Mutating a helical minibinder against a DUF6745 protein

The starting design is a 65-residue minibinder that lays its first and third helices against a DUF6745 domain-containing protein from Cyanophyceae. Every structure and every effect on binding described here is a computational prediction, not a measurement.

Target: MIPKYRDKWRFIENSLELISRDNIIEVINAAYFSTGYPEPEILFYNNPLIAIQEVTCIKDFKIYLGRDIHIKFYKRVFEHLEYGLKQQLDANLFIRLRNQTLYTEYPYYSTNDKPQICYFSHSIINCLREQIIADLEKTNAELEYSDVLYFTSNFTRPAEWAAWACMFDFCISVLKCHYDKRKWQVIQQLIQNSGFLFMYENVCIAINRPSKLSYDEENLLHGDEEPALQFADGYDIYANHGKSPFVS

Starting binder: SRHRRRLKRIYLELRRVRNPDRLYDILEDIIELYEEVVEDGDEEDLDFVYRLLLYAFGVFRSRFV

Folding the sequences together gives this model.
Amino acid sequence: MIPKYRDKWRFIENSLELISRDNIIEVINAAYFSTGYPEPEILFYNNPLIAIQEVTCIKDFKIYLGRDIHIKFYKRVFEHLEYGLKQQLDANLFIRLRNQTLYTEYPYYSTNDKPQICYFSHSIINCLREQIIADLEKTNAELEYSDVLYFTSNFTRPAEWAAWACMFDFCISVLKCHYDKRKWQVIQQLIQNSGFLFMYENVCIAINRPSKLSYDEENLLHGDEEPALQFADGYDIYANHGKSPFVS
Amino acid sequence: SRHRRRLKRIYLELRRVRNPDRLYDILEDIIELYEEVVEDGDEEDLDFVYRLLLYAFGVFRSRFV
């Protein structure tokens, strides 16, 4: 029943539904708790460029925000759940499930050494990062490179975890694997209820979902001389078959 | 700081790299610089080199995979 779960999570991944601030607050607090951190202050912005521009005006903003926790969340919650599921399955079965959830099918018809087409999008956060860097170089040339990377290296989109969530959901719901209920709930809720996040020790910056997402035939972020992603307030992101045009 | 010029140069190289072999050379430079910064850099240089490493992995995934 893998196709049913891929359809479910692909629908969730592509949601342009406005985030509920009440729901996202509960989800962020649960995510921080599951990572071992106290509840953060939560700041809301319509797009990531404005968020960075306004937050950099705060005196000692790196002390105010703290260190990023995105990698700690990934290791302590996401990988912990994955490892627990992986240990309950035969290794060949786990590899097949991963391949069948991540790639277009015909596993026995797979192309040899060439990359397979992914069912889920992969390129959104990378294209966003490259364009945000380029835009900051133009609009805020006074920012140190280290300050630019302090934000852009911690920028994440939980919806891009949908491919892994599809595999986890199948293991849990169909194969009846044992699992950490709270960690699984946090992962699902972040994917379902958030747009983009900057996760810091003291502050989580939450960004709305885009108002437009467009893809090519291979599910890569793409627009033909038009934006591939738009934020509701008019910040437009460009991509050519999953590649940022702002790589100089 | 002592390492800041080299850190900035690596940033600019990552911004423009179009060749995976060159990216591997840049990664080796980052790792070498990381070891130097751990020994005699300040916290700002440590944070910068750490984030250059994260950016380089992002470049690898977005431009070459």

The binder covers a helical face of the target that runs from N126 to S153, and reaches nearby loops at D68, K243 and V247. Each candidate mutates the baseline, the best design so far.

We begin with L12M and R15N in helix 1. Binder L12 rests on target Y145, while R15 forms salt bridges with target E130 and E137 and lies against I133. Per the model, binding moves sharply downward from the baseline, and no reliable pose emerges. Asparagine is short and neutral, so lost charge pairing is a plausible cause, though L12M may contribute.

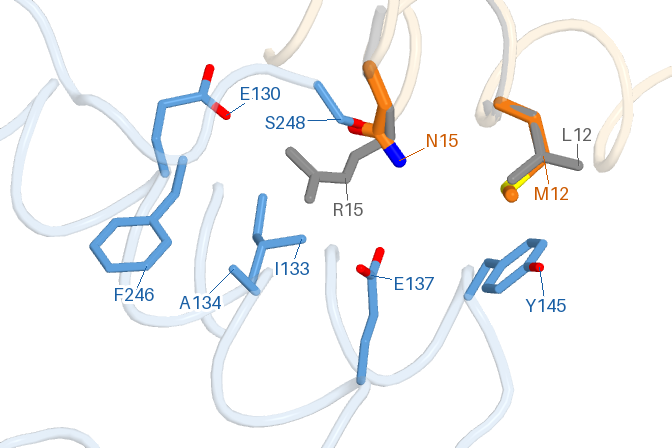
R15N and L12M overlaid on the baseline pose near target E130, E137 and Y145, with old side chains gray, new ones orange and target residues blue. Each close-up shows one of several predicted models, with close polar atoms joined by dashes; only those that persist from model to model count as bonds in the text.

Next come Y11L and R51I. Binder Y11 packs against target Y145 and L149. R51, in helix 3, pairs with target D68, lies along L149 and Y150, and hydrogen-bonds to S153 and the Y150 backbone. With these mutations, predicted affinity falls steeply, and the binder's placement becomes uncertain. Isoleucine has none of arginine's polar groups, and leucine offers less surface than tyrosine; either could matter.

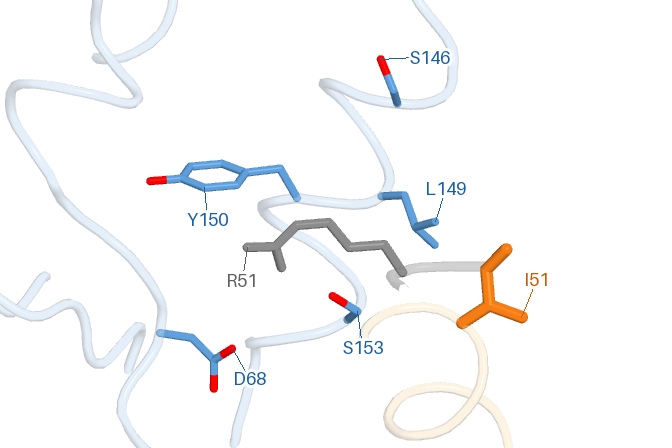
R51I beside target D68, L149, Y150 and S153.

R15W and F48Y alter the arginine between the target's glutamates and a phenylalanine touching target Y145, S146 and L149. Predicted binding by this variant trails the baseline badly, with no dependable pose. Tryptophan supplies bulk without charge, which probably suits that acidic site poorly, but the added hydroxyl at 48 cannot be excluded.

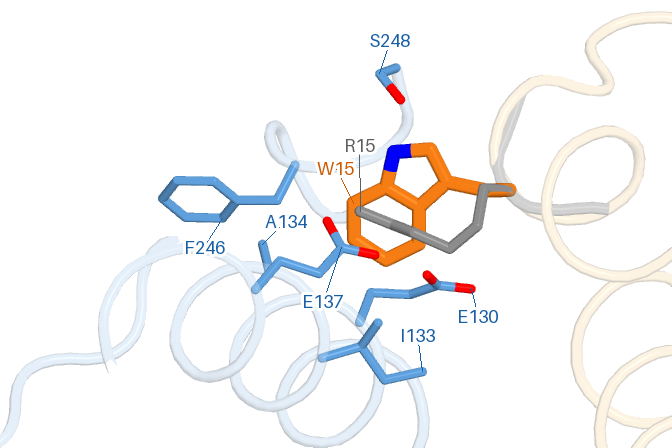
R15W overlaid on the baseline pose near target E130, I133 and E137.

R51P and Y55E both lie in helix 3. Binder R51 holds target D68, while Y55 hydrogen-bonds to target E130 and packs against it, I133 and L149. Modelled binding moves far downward, and the complex is not confidently placed. Proline removes the charge and tends to disrupt a helix, while glutamate would bring a like charge toward E130. Both are plausible causes.

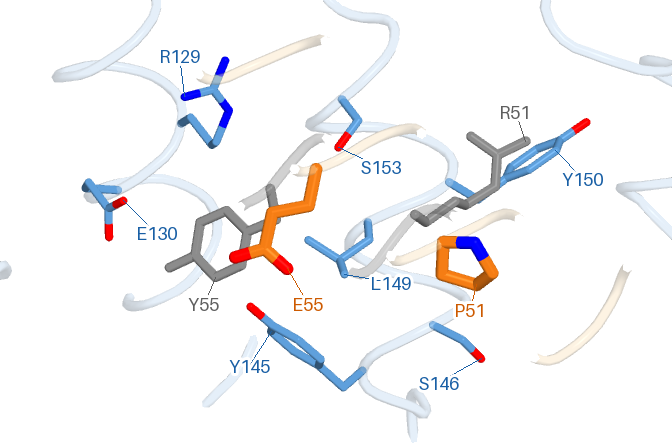
R51P and Y55E near target E130, L149, Y150 and S153.

R15Y again replaces the partner of target E130 and E137, and R18V changes a loop residue that lies on target V247 and hydrogen-bonds to its backbone. Predicted affinity falls heavily, with no trustworthy pose. Tyrosine cannot form salt bridges and valine's side chain cannot donate a hydrogen bond, so both attachments may be weakened.

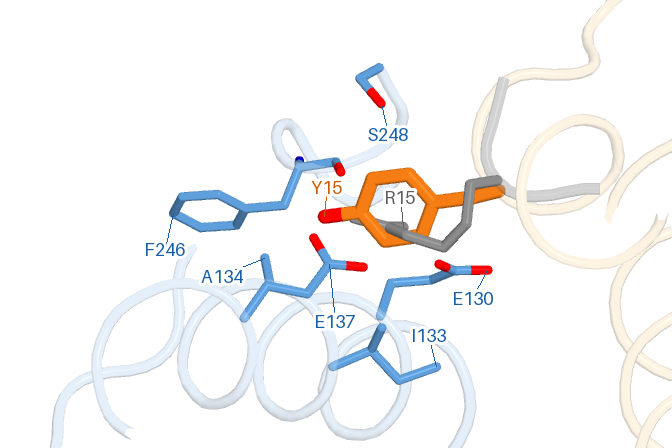
R15Y overlaid on the baseline pose near target E130, I133 and E137.

R15V and R16L replace adjacent binder arginines, of which only R15 steadily contacts the target. Computed binding trails the baseline by a wide margin, again without a settled pose. Since R16 has no lasting contact to lose, suspicion falls mainly on the missing charge and reach at 15.

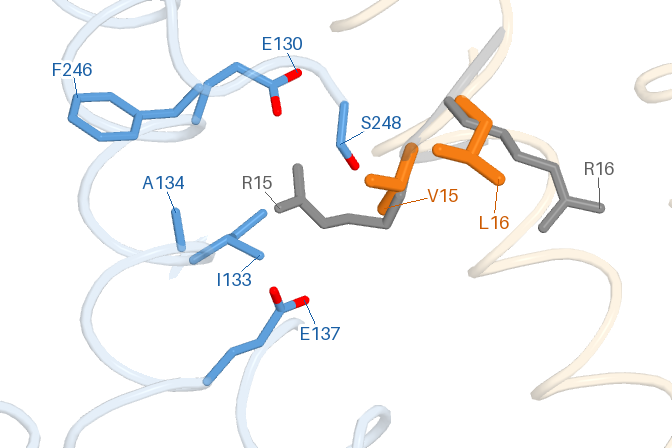
R15V and R16L overlaid on the baseline pose near target E130, I133 and E137.

Y11A removes the ring lying on target Y145 and L149, and R61L changes a helix 3 residue that only grazes target N126. Per the model, binding moves strongly downward, and the binder finds no reliable position. Together with the Y11L candidate, this suggests that the hydrophobic patch needs a broad side chain at 11, although neither tests it alone.

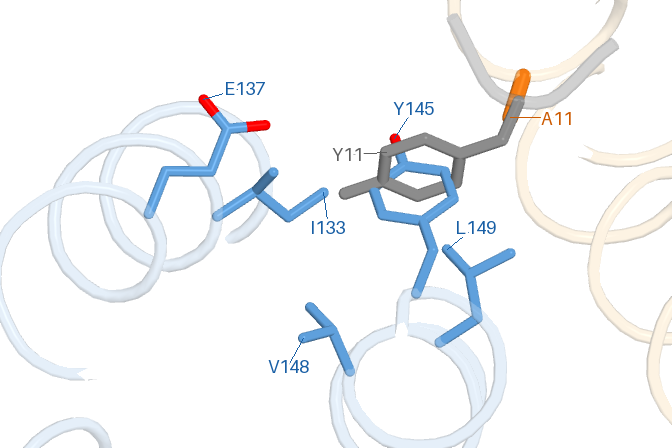
Y11A beside target I133, Y145 and L149.

K8A and L12A shorten helix 1 side chains that both touch target Y145, with K8 also pairing with target E144. Predicted affinity falls a long way. A8 still touches Y145, but A12 has no steady contact. Binder R4 takes over E144, and S62 loses its backbone hydrogen bond to target K243. Thinner packing may contribute, as may the change at the far end of the interface.

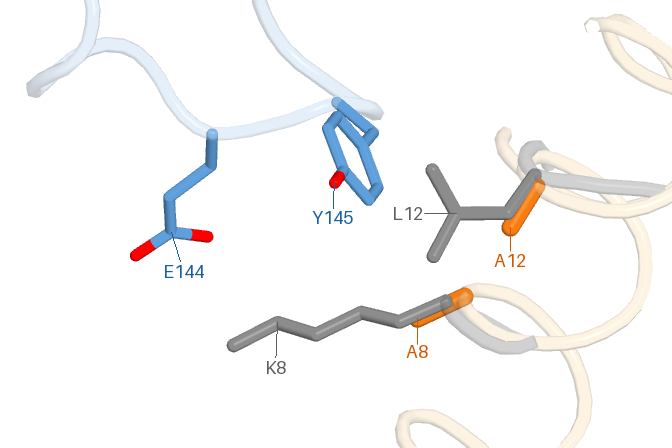
K8A and L12A beside target E144 and Y145.

Now consider I31Y and R61Y. Binder I31, in helix 2, has no steady target contact, and R61 merely brushes target N126. Predicted binding by this variant surpasses the baseline, so both mutations are carried forward. Y31 still makes no steady contact and Y61 only skims N126, so the contacts do not explain the gain.

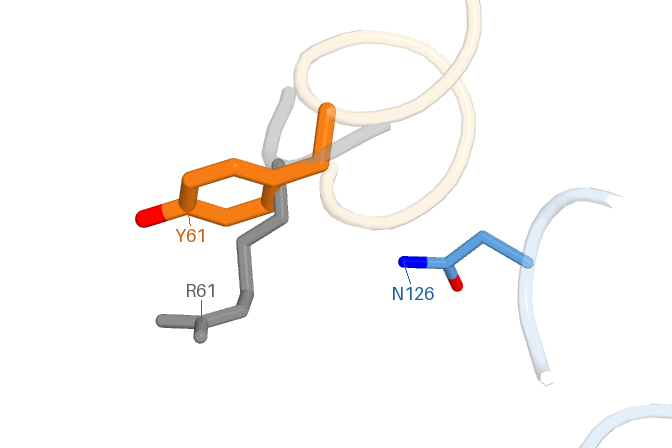
R61Y beside target N126.

E39R reverses a helix 2 charge with no steady target partner, and L54D replaces a helix 3 leucine resting on target S153. Modelled binding moves downward, and the baseline stands. D54 gains a salt bridge with target R129, but the pose shifts, bringing binder D47 close to the like-charged target D68. Binder R51 trades its bond to the Y150 backbone for one to L149, K8 releases E144, and L12 leaves Y145. The rearrangement may cost more than the new bridge returns.

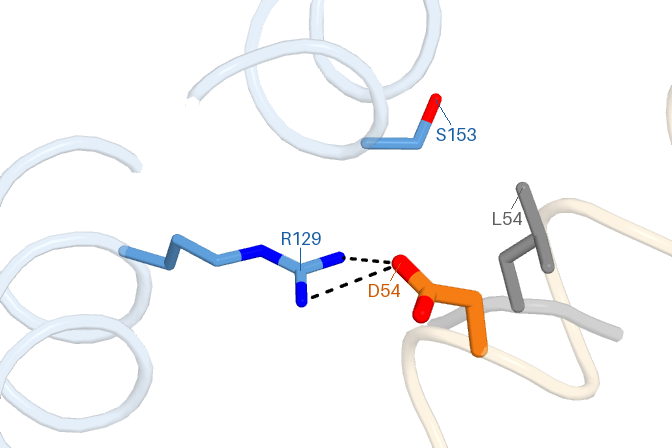
L54D beside target R129 and S153.

F48I is then combined with L54D, replacing the ring on target Y145, S146 and L149 and the leucine on S153. With this pair, predicted affinity rises, and the candidate becomes the baseline. I48 keeps Y145 and S146 but not L149, D54 pairs with target R129, and binder S62 gains a backbone-to-backbone hydrogen bond with target S244. The smaller residue at 48 may let the salt bridge form without an unfavorable shift, but neither mutation earns the credit alone. The K8 bridge to E144 and the L12 contact with Y145 are lost here too, so they appear dispensable in this setting.

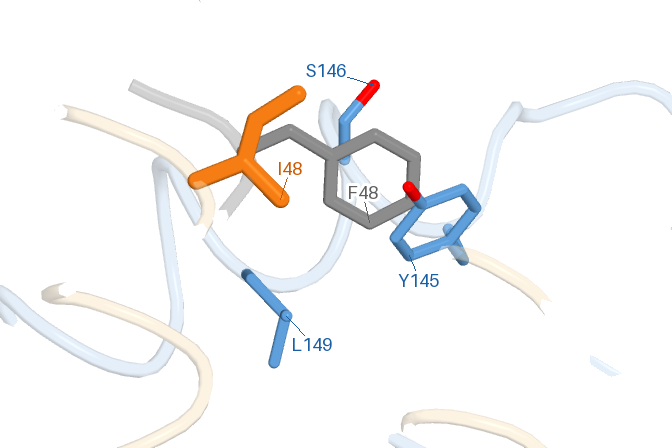
F48I beside target Y145, S146 and L149.

D45E and L53F enlarge helix 3 residues that lack steady target contacts. Predicted binding resembles that of the baseline, and neither is kept. The new side chains also make no lasting contact, which probably explains the indifference.

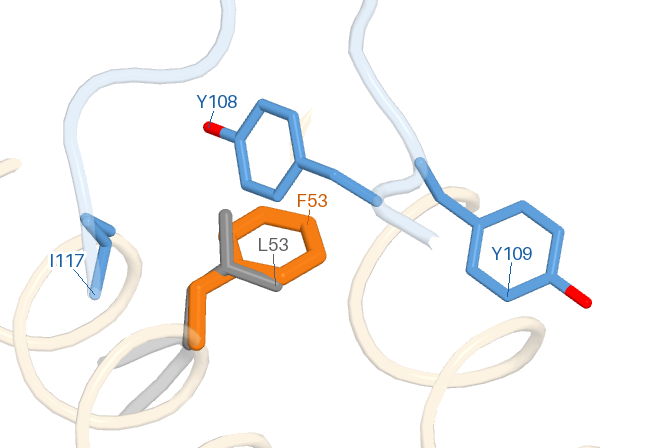
L53F with target Y108, Y109 and I117.

L53F returns with V65R, which changes the binder's terminal residue, in glancing contact with target K243. Per the model, binding moves neither clearly up nor down, and the baseline stays. F53 remains out of steady contact, while R65 lies against target H122 and hydrogen-bonds to it. Binder R18 meanwhile loses its bond to the V247 backbone and its contact with S248, so gain and loss may cancel.

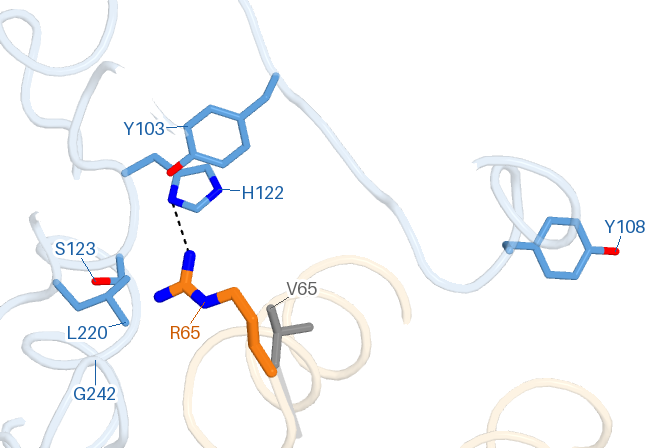
V65R near target Y108, H122 and G242.

K8Q changes a lysine that now only packs against target Y145, and R15F replaces the arginine bridging target E130 and E137. Predicted affinity falls drastically, and no reliable pose remains. Small, polar and aromatic replacements at 15 have all fared alike. Each came with another mutation, but their shared lack of positive charge is the simplest explanation.

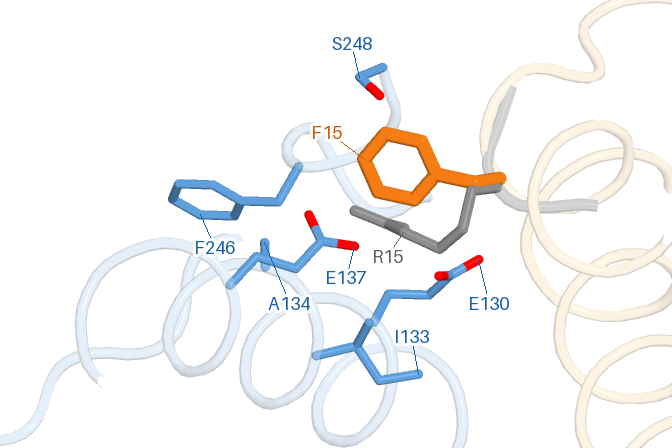
R15F overlaid on the baseline pose near target E130, I133 and E137.

L52Y enlarges a helix 3 residue touching target L149, and Y61Q replaces a tyrosine that, in the current baseline, packs against target Y106 and Y108 and hydrogen-bonds to the E105 backbone. Computed binding trails the baseline, so both are dropped. Y52 keeps L149, but Q61 only brushes the loop. Binder R15 loses its bridge to E130, I48 leaves Y145, and R51 loses its bond to the Y150 backbone. New bridges from binder R4 to E144 and D47 to R67, and restored L12 packing, apparently do not compensate. Lost aromatic packing at 61 and extra bulk at 52 could each be responsible.

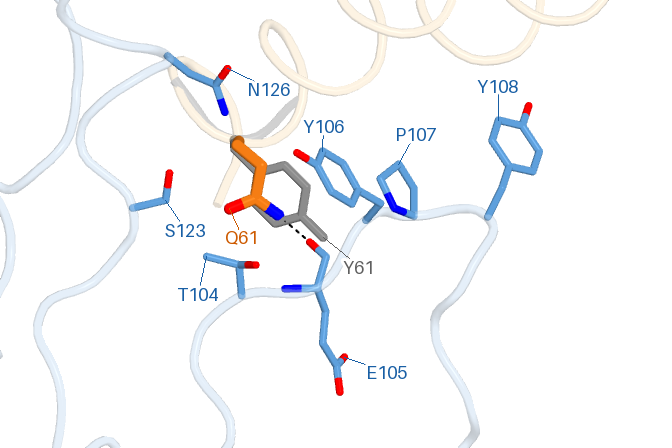
Y61Q beside target E105, Y106, Y108 and N126.

The best design overall carries I31Y, F48I, L54D and R61Y. It has a confidently modelled interface and is predicted to bind far better than the start.

Final binder: SRHRRRLKRIYLELRRVRNPDRLYDILEDIYELYEEVVEDGDEEDLDIVYRLLDYAFGVFYSRFV

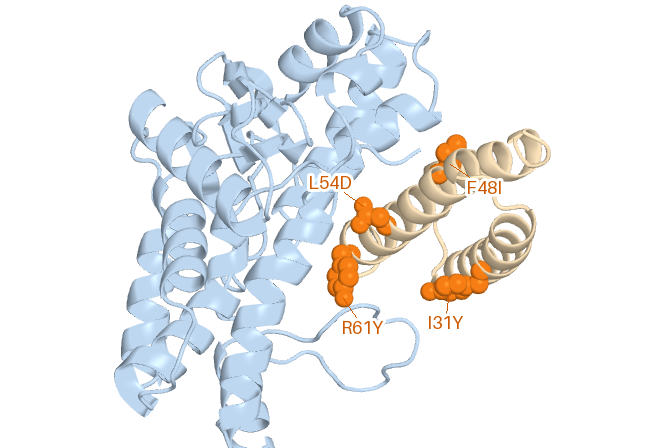
The final complex, with the target pale blue, the binder pale orange and side chains that differ from the start as orange spheres.

The predictions favor a binder with hydrophobic packing framed by matched charges. Binder Y11, I48, L52 and Y55 cover the target's I133, Y145 and L149, and isoleucine is large enough at 48. Long, positive side chains suit the acidic sites: R15 for target E130 and E137, R51 for D68, and R63 for E130. Binder D54 and E43 answer target R129 and R67, although aspartate at 54 was favored only alongside I48. At the edges, R18 meets target V247, F57 meets P107, and a tyrosine at 61 suits the aromatic loop at Y106 and Y108.

Because mutations came in pairs, these preferences are inferences. The predictions argue against neutral residues at 15 or 51, smaller ones at 11, alanine at both 8 and 12, proline within helix 3, and acidic side chains near target E130 or D68.